The starting design is an antibody Fv modelled against a TfoX C-terminal domain-containing protein from Bacillota, of which the sequence shown may be a single domain.

Target: MTELTAMPNVGPVLAEHLKAIGINSHEDLVMMGTEEIFLKIRLQRDAGACLNMLYGIEGAYQHVRKTQLSPERKLQLKTFYQSLD

Starting design: VH: QVQLVQSGAEVKKPGASVKVSCKAFGYTFTNYAIHWVRQAPGQGLEWVGWIVPDKGYTRYAQKFQGRVTMTRDTSISTAYMELSRLRSDDTAVYYCARTDRRLTGGLDSWGQGTMVTVSS VL: DIQMTQSPSSVSASVGDRVTIACQASQYINKWLNWYQQRPGKAPQLLIYAASSLHSGVPSRFSGSGSGTDFTLTINSLQPEDFATYYCQQNLQVTLTFGGGTKLEIK

This is the structural model for those sequences.
Amino acid sequence: MTELTAMPNVGPVLAEHLKAIGINSHEDLVMMGTEEIFLKIRLQRDAGACLNMLYGIEGAYQHVRKTQLSPERKLQLKTFYQSLD
Amino acid sequence: QVQLVQSGAEVKKPGASVKVSCKAFGYTFTNYAIHWVRQAPGQGLEWVGWIVPDKGYTRYAQKFQGRVTMTRDTSISTAYMELSRLRSDDTAVYYCARTDRRLTGGLDSWGQGTMVTVSS
Amino acid sequence: DIQMTQSPSSVSASVGDRVTIACQASQYINKWLNWYQQRPGKAPQLLIYAASSLHSGVPSRFSGSGSGTDFTLTINSLQPEDFATYYCQQNLQVTLTFGGGTKLEIK
Repeated sequence: MTELTAMPNVGPVLAEHLKAIGINSHEDLVMMGTEEIFLKIRLQRDAGACLNMLYGIEGAYQHVRKTQLSPERKLQLKTFYQSLD
Repeated sequence: QVQLVQSGAEVKKPGASVKVSCKAFGYTFTNYAIHWVRQAPGQGLEWVGWIVPDKGYTRYAQKFQGRVTMTRDTSISTAYMELSRLRSDDTAVYYCARTDRRLTGGLDSWGQGTMVTVSS
Repeated sequence: DIQMTQSPSSVSASVGDRVTIACQASQYINKWLNWYQQRPGKAPQLLIYAASSLHSGVPSRFSGSGSGTDFTLTINSLQPEDFATYYCQQNLQVTLTFGGGTKLEIK
């Protein structure tokens, strides 16, 4: 278990993406923020990055499982995601 | 409209401390990070550090570790930078700027700058 | 830390000219590079983010290109208000670094 994979929703694949964009801790993740992290992963590492990954990153930000995200925050993230087409 | 308004110019002696304020208007303060960037007279831009206002986390450039403290008061939408043990080469204009996460972290709004002069 | 090297340090050009400013990163930064304009006596202003995306309100004569380690800012048809210093800045990581700046002087 690494520092990154100790965060909720962060498996080995997401951890590699986070490292590649300079995220090595929860503090780094909070400093950069969910939307910027997702954009950098999508543009740099994984053009197919999906909404589920976006929710996963937000869960890591909040220290919760992605299923515990509020409906309001999930809607904000979904709207952001849909604006990227 | 987004605006960052900084405290006024300061003149300090070597060894003193200075605390510069940056008040945010026109947006939800806790949704955007605040960076501090300085510029010595006739010189380039130098990043000092940043703060995430909603959680209070900070990161400082290595050069300033141990001498700078960044804080905020979310009730008045204000960020602060305090630099201690001032020396003459700390003379600079100090800017605050916010990030826009949809611009992949670009510093999209800047304060007017605060001149800090350190002289004996 | 990621070092950012700008060249040239200064350039003189005439109104109407095309000017290109280079920025080189000490390591791979993909497209995570921003450009700023600073007019004399003013705060910097964001011009370009993510190497090539124009910030809102920036004239179309400005363009950015590059990825990896080598980046350029191009100003087509230089105008008098473009007299300024230009900075590149990397934000691959949670710490930022600026280039040394390129001062553009109008003849």

Binder residues carry the prefix H: (heavy chain) or L: (light chain), and target residues carry none. Numbering is sequential along each chain and follows no antibody scheme. All structures and binding outcomes are computed predictions, with no experimental measurements behind them.

In CDR-H2, H:Trp50 and H:Val52 rest against Met31, H:Tyr57 covers Glu27 and Val30, and H:Arg59 forms salt bridges with Glu27 and Asp28. CDR-H3 reaches Gly33, Leu39 and Phe80, while the light chain meets Met32, Lys40, Leu43 and Gln44. Each step modifies the current lead, initially this design.

## Step 1

H:Arg59Glu + H:Gly105Val + L:Val94Tyr alters the arginine paired with Glu27 and Asp28, a glycine grazing Glu36 and a valine against Met32. One would expect this variant to bind far more weakly than the current lead, which stays. No reliable pose emerges, plausibly in part because glutamate faces two carboxylates that repel it.

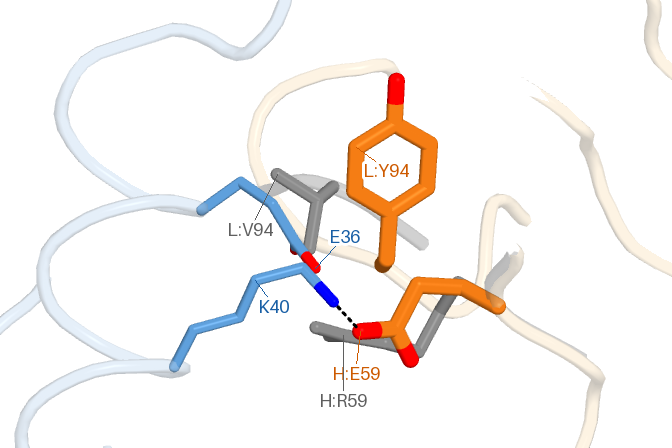
H:Arg59Glu and L:Val94Tyr with Glu36 and Lys40; old side chains are gray, new ones orange and target residues blue. Throughout, dashed lines are the polar contacts of just the one model drawn; some don't hold up in repeat predictions, and the text doesn't count them.

## Step 2

In H:Lys55Tyr + L:Asn30Thr + L:Asn91Gln, the lysine contacts Val30 and Tyr61, L:Asn30 touches Gln44, and the L:Asn91 backbone hydrogen-bonds to Lys40. Predicted binding appears essentially unaffected, and the changes are not kept. All three new residues retain these contacts, suggesting some tolerance here; a backbone bond need not depend on a particular side chain.

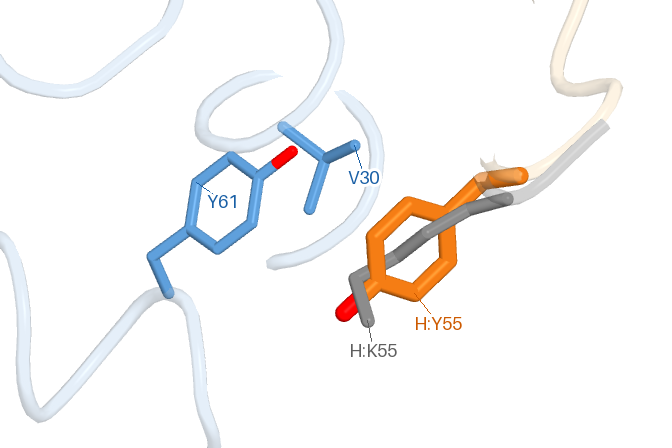
H:Lys55Tyr with Val30 and Tyr61.

## Step 3

H:Val52Pro + H:Lys55Gly + H:Arg59Lys replaces the valine on Val30 and Met31, the lysine on Val30 and Tyr61, and the salt-bridging arginine. The combination reduces predicted affinity and is dropped. The binder's placement becomes uncertain. Lysine keeps the charge but may bridge two carboxylates less well than arginine's broad guanidinium group, while proline and glycine could reshape the loop.

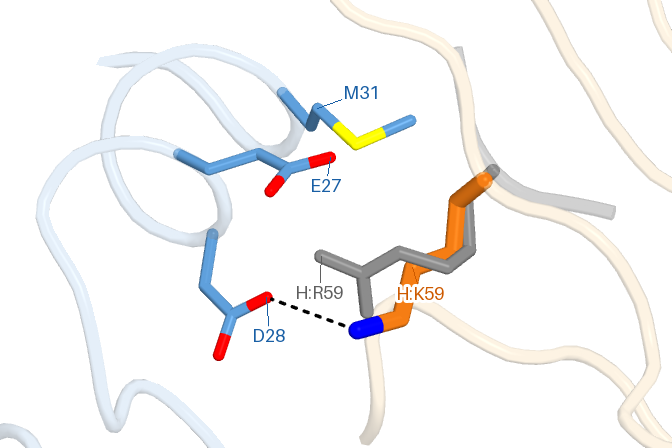
H:Arg59Lys with Glu27, Asp28 and Met31.

## Step 4

H:Val52Asp + H:Thr104Val + L:Val94Trp changes residues lying against Val30 and Met31, against Leu39, and against Met32, respectively. With these changes, the binder is predicted to bind far less avidly, so the current lead stands. No dependable pose is found. Burying a charge beside Val30 and Met31 is probably costly, and tryptophan may crowd Met32.

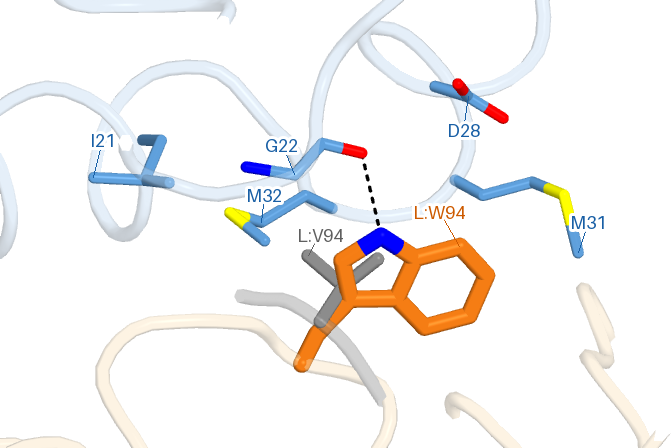
L:Val94Trp with Ile21, Gly22, Asp28, Met31 and Met32.

## Step 5

H:Trp50Phe + H:Thr58Val + L:Trp32Asn exchanges the tryptophan on Met31, a threonine brushing Glu27 and Met31, and the tryptophan that covers Lys40 and Leu43 and hydrogen-bonds to Gln44. One would expect much weaker binding, and the variant is set aside. Its contacts cannot be assigned reliably, but shrinking both indoles likely removes nonpolar packing from two parts of the site.

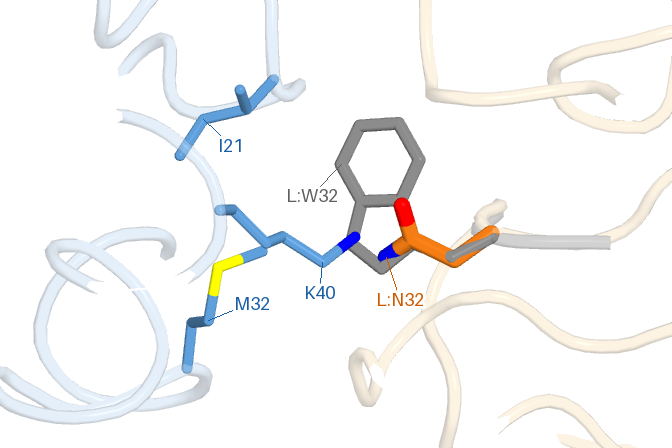
L:Trp32Asn with Ile21, Met32 and Lys40.

## Step 6

H:Thr58Tyr + H:Thr104Ser + L:Gln93His replaces the threonine brushing Glu27 and Met31, the threonine on Leu39, and a glutamine in slight contact with Ile21 and Met32. In their presence, modelled binding appears enhanced, and this variant becomes the current lead.

L:His93 sits against Ile21 and Gly22, and neighbouring L:Leu92 gains contact with Ile21. H:Tyr58 only grazes Met31, H:Ser104 only grazes Glu36, and L:Trp32 loses its hydrogen bond to Gln44. Closer packing around Ile21 may outweigh that loss, although no change is tested alone.

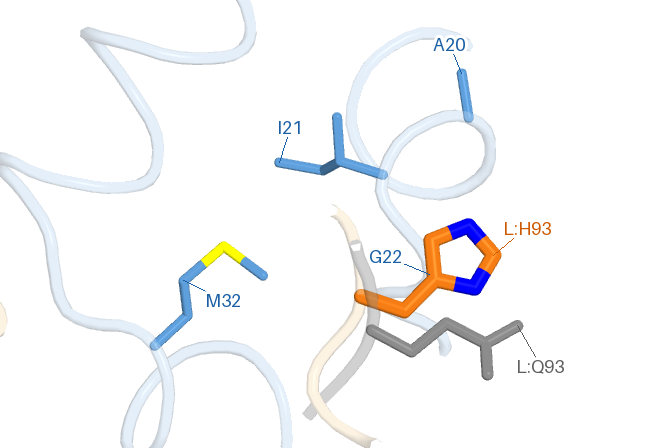
L:Gln93His with Ala20, Ile21, Gly22 and Met32.

## Step 7

H:Tyr57Lys + H:Gly105Arg + L:Val94Trp alters the tyrosine now on Val30 and Met31, a glycine without steady contact, and the valine on Asp28 and Met32. These substitutions sharply reduce computed affinity and are discarded. The model settles on no clear pose. Lysine may be a poor substitute for a flat ring on nonpolar surface, and tryptophan may again be too bulky.

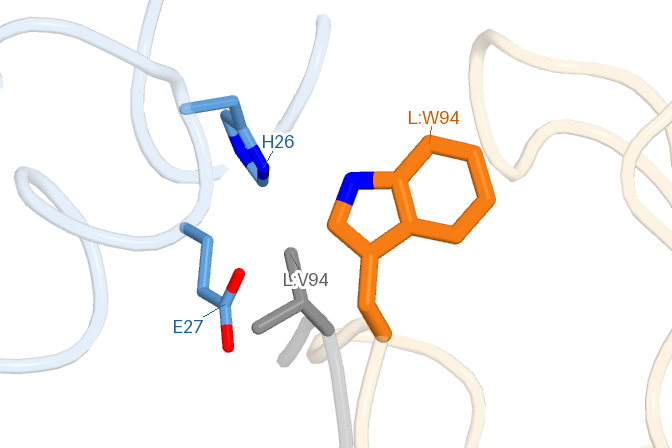
L:Val94Trp with His26 and Glu27.

## Step 8

H:Tyr58Phe + L:Asn91Arg + L:His93Phe changes the tyrosine grazing Met31, the asparagine whose backbone bonds to Lys40, and the histidine on Ile21 and Gly22. The binder is expected to bind much less avidly, and the current lead is retained. The pose is unresolved. Since glutamine is tolerated at L:91, arginine's positive charge near Lys40 is one suspect, and the loss of histidine's polar ring is another.

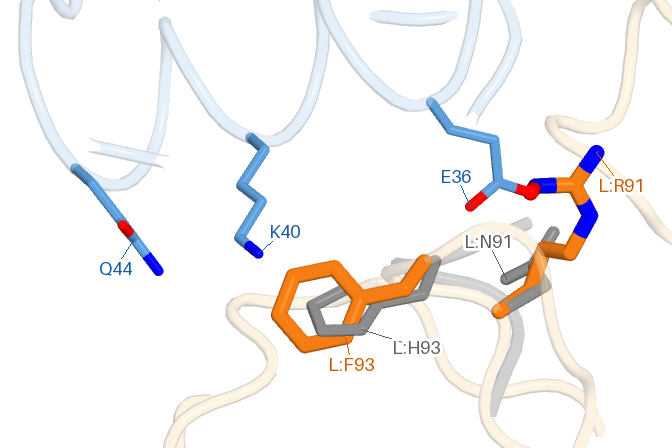
L:His93Phe and L:Asn91Arg with Glu36, Lys40 and Gln44.

## Step 9

H:Val52Leu + H:Tyr57Arg + L:His93Glu replaces the valine on Met31, the tyrosine on Val30 and Met31, and the histidine on Ile21 and Gly22. One would expect far weaker binding than with the current lead, which remains. No trustworthy placement results. Two rings give way to flexible, charged chains that probably pack less well, and leucine's different branching may also matter.

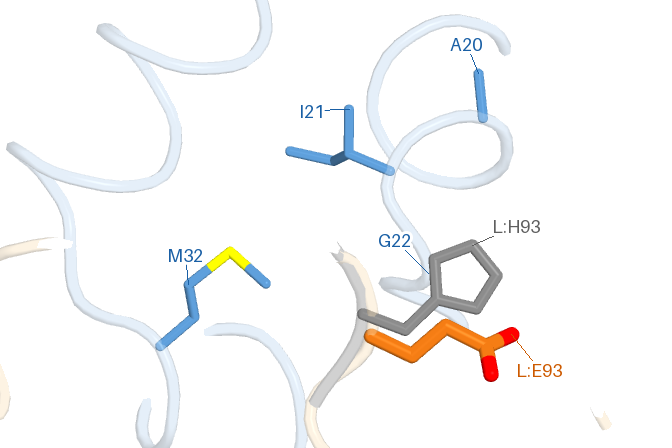
L:His93Glu with Ala20, Ile21, Gly22 and Met32.

## Step 10

H:Val52Ile + H:Thr99Gln + L:Thr95His changes the valine on Met31 and two threonines lacking steady target contact. Predicted binding appears enhanced, and all three changes pass into the current lead.

H:Ile52 reaches both Val30 and Met31, H:Gln99 brushes Met31, and L:His95 makes no lasting contact. H:Ala33 and H:His35 now meet Met31 and H:Trp50 gains Glu27, while H:Arg59 loses its packing against Met31. Isoleucine adds one carbon while keeping valine's β-branch, which may help enclose the methionine, though the other changes could contribute.

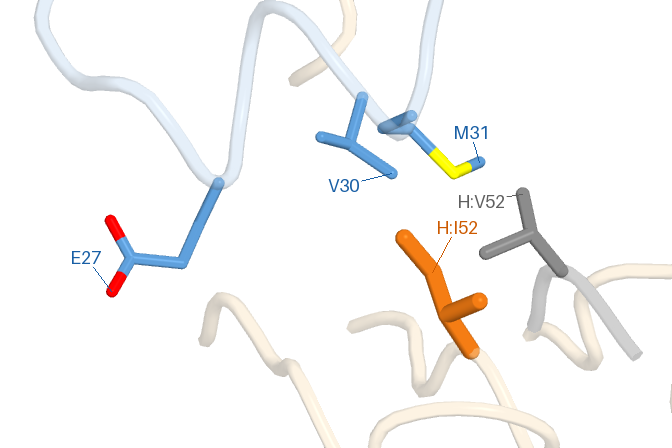
H:Val52Ile with Glu27, Val30 and Met31.

## Step 11

H:Ala33Arg + H:Ile52Leu + L:Tyr28Ala alters the alanine on Met31, the isoleucine on Val30 and Met31, and a tyrosine that holds Gln44 through packing and a backbone hydrogen bond. The combination greatly reduces predicted affinity and is not adopted. The binder has no well-defined position. Arginine probably overfills the space beside Met31, while alanine offers Gln44 little surface.

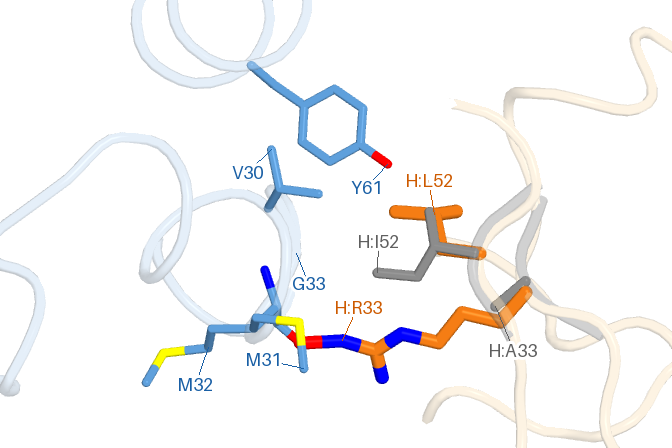
H:Ala33Arg and H:Ile52Leu with Val30, Met31, Met32, Gly33 and Tyr61.

## Step 12

In H:Trp50Asn + L:Lys31Val + L:Val94Gly, the tryptophan contacts Glu27, Asp28 and Met31, the lysine grazes Leu43, and L:Val94 contacts Asp28, Met31 and Met32. The modelled binder binds far less avidly, so the changes are dropped.

The pose shifts. H:Asn50 scarcely reaches Met31, and neither new light-chain residue keeps a steady contact. H:Ala33 and H:His35 leave Met31, and H:Arg59 trades a hydrogen bond to Ser25 for contact with Met31. New hydrogen bonds, from H:Asp54 to Tyr61 and from H:Arg101 to the Met32 backbone, apparently cannot replace the packing around the methionines.

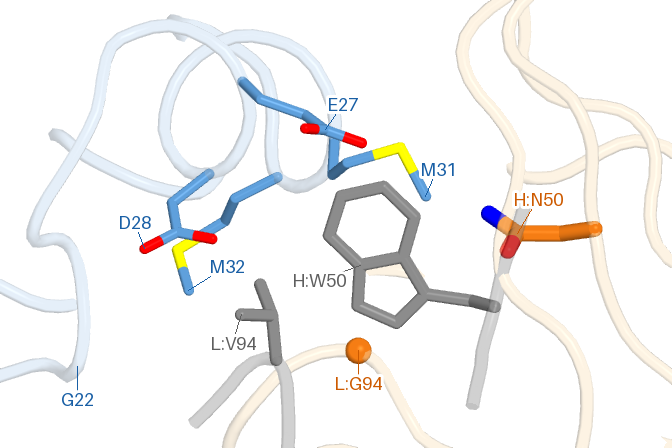
L:Val94Gly and H:Trp50Asn with Gly22, Glu27, Asp28, Met31 and Met32.

## Step 13

H:Ile52Asn + H:Tyr57Ala + L:Asn30Pro replaces the isoleucine on Val30 and Met31, the tyrosine on Glu27 and Val30, and an asparagine skimming Leu43 and Gln44. One would expect this variant to bind much more weakly, and it is not kept. Its pose is uncertain, but both heavy-chain changes likely strip nonpolar cover from Val30.

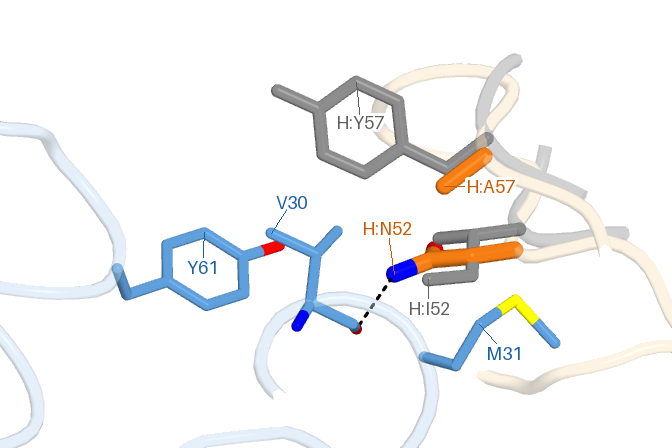
H:Ile52Asn and H:Tyr57Ala with Val30, Met31 and Tyr61.

## Step 14

H:Tyr57Ile + L:Asn30Gly + L:His93Tyr changes the tyrosine on Glu27 and Val30, the asparagine near Leu43 and Gln44, and the histidine on Ile21 and Gly22. Computed binding appears greatly diminished, leaving the current lead in place. Without a reliable pose, contacts cannot explain the result. Hydrophobicity alone may be insufficient at H:57, or tyrosine may be too large at L:93.

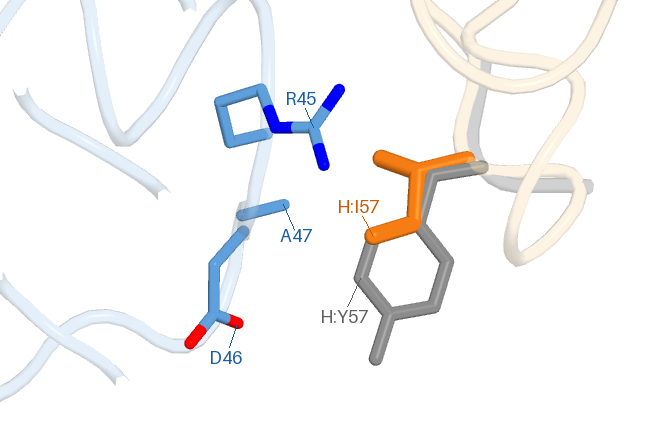
H:Tyr57Ile with Arg45, Asp46 and Ala47.

## Step 15

H:Trp50Leu + H:Leu103Ile + L:Tyr28Phe alters the tryptophan on Glu27, Asp28 and Met31, the leucine on Glu35, Glu36 and Phe80, and the tyrosine on Gln44. These substitutions strongly reduce predicted affinity and are set aside. No convincing pose remains. Losing the broad indole is the largest chemical difference and a plausible cause, although the subtler changes may share responsibility.

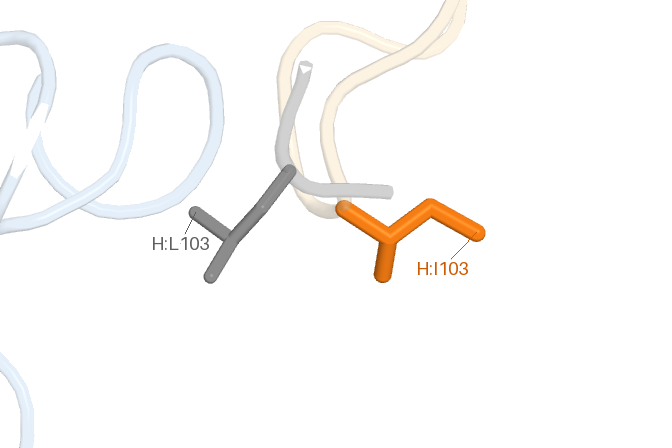
Close-up of H:Leu103Ile.

## Step 16

H:Ile52Val + L:His93Gln + L:Val94Ile replaces the isoleucine on Val30 and Met31, the histidine on Ile21 and Gly22, and the valine on Asp28, Met31 and Met32. The binder is predicted to bind far less avidly, and the current lead stands. Its new placement is unclear. Two changes restore starting residues and may undo earlier gains, while L:94 may lack room for even one more carbon.

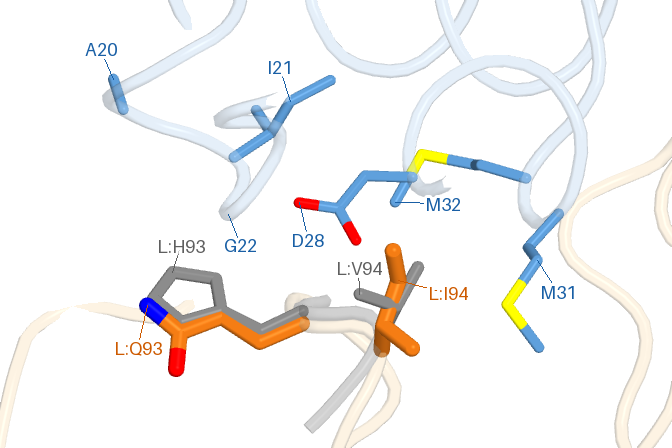
L:Val94Ile and L:His93Gln with Ala20, Ile21, Gly22, Asp28, Met31 and Met32.

## Final design and target preferences

The best design comes from step 10 and carries H:Val52Ile + H:Thr58Tyr + H:Thr99Gln + H:Thr104Ser + L:Gln93His + L:Thr95His. It is predicted to bind far better than the starting design, with moderate confidence in the modelled interface.

Final design: VH: QVQLVQSGAEVKKPGASVKVSCKAFGYTFTNYAIHWVRQAPGQGLEWVGWIIPDKGYYRYAQKFQGRVTMTRDTSISTAYMELSRLRSDDTAVYYCARQDRRLSGGLDSWGQGTMVTVSS VL: DIQMTQSPSSVSASVGDRVTIACQASQYINKWLNWYQQRPGKAPQLLIYAASSLHSGVPSRFSGSGSGTDFTLTINSLQPEDFATYYCQQNLHVHLTFGGGTKLEIK

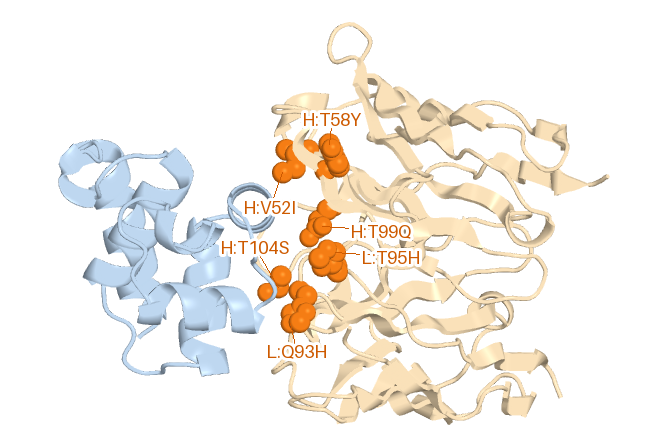
The final complex, with the target pale blue, the binder pale orange and side chains that differ from the start as orange spheres.

Because changes always come in groups, preferences at single positions are inferences. The predictions favor a close nonpolar fit around Val30, Met31 and Met32: tryptophan at H:50, β-branched isoleucine at H:52, tyrosine at H:57, a small residue at H:33 alongside H:His35, and valine at L:94. Beside this patch, they favor arginine at H:59 for Glu27, Asp28 and Ser25, and histidine at L:93 for Ile21 and Gly22. H:Leu103 covers Glu35, Glu36 and Phe80, the aromatic L:Trp32 and L:Tyr28 line the stretch from Leu39 to Gln44, and the backbones of L:91 and L:92 hold Lys40.

The predictions disfavor shrinking either interface tryptophan, removing the ring at H:57, replacing H:Arg59 even with lysine, placing polar residues or leucine at H:52, and making L:94 either larger or smaller.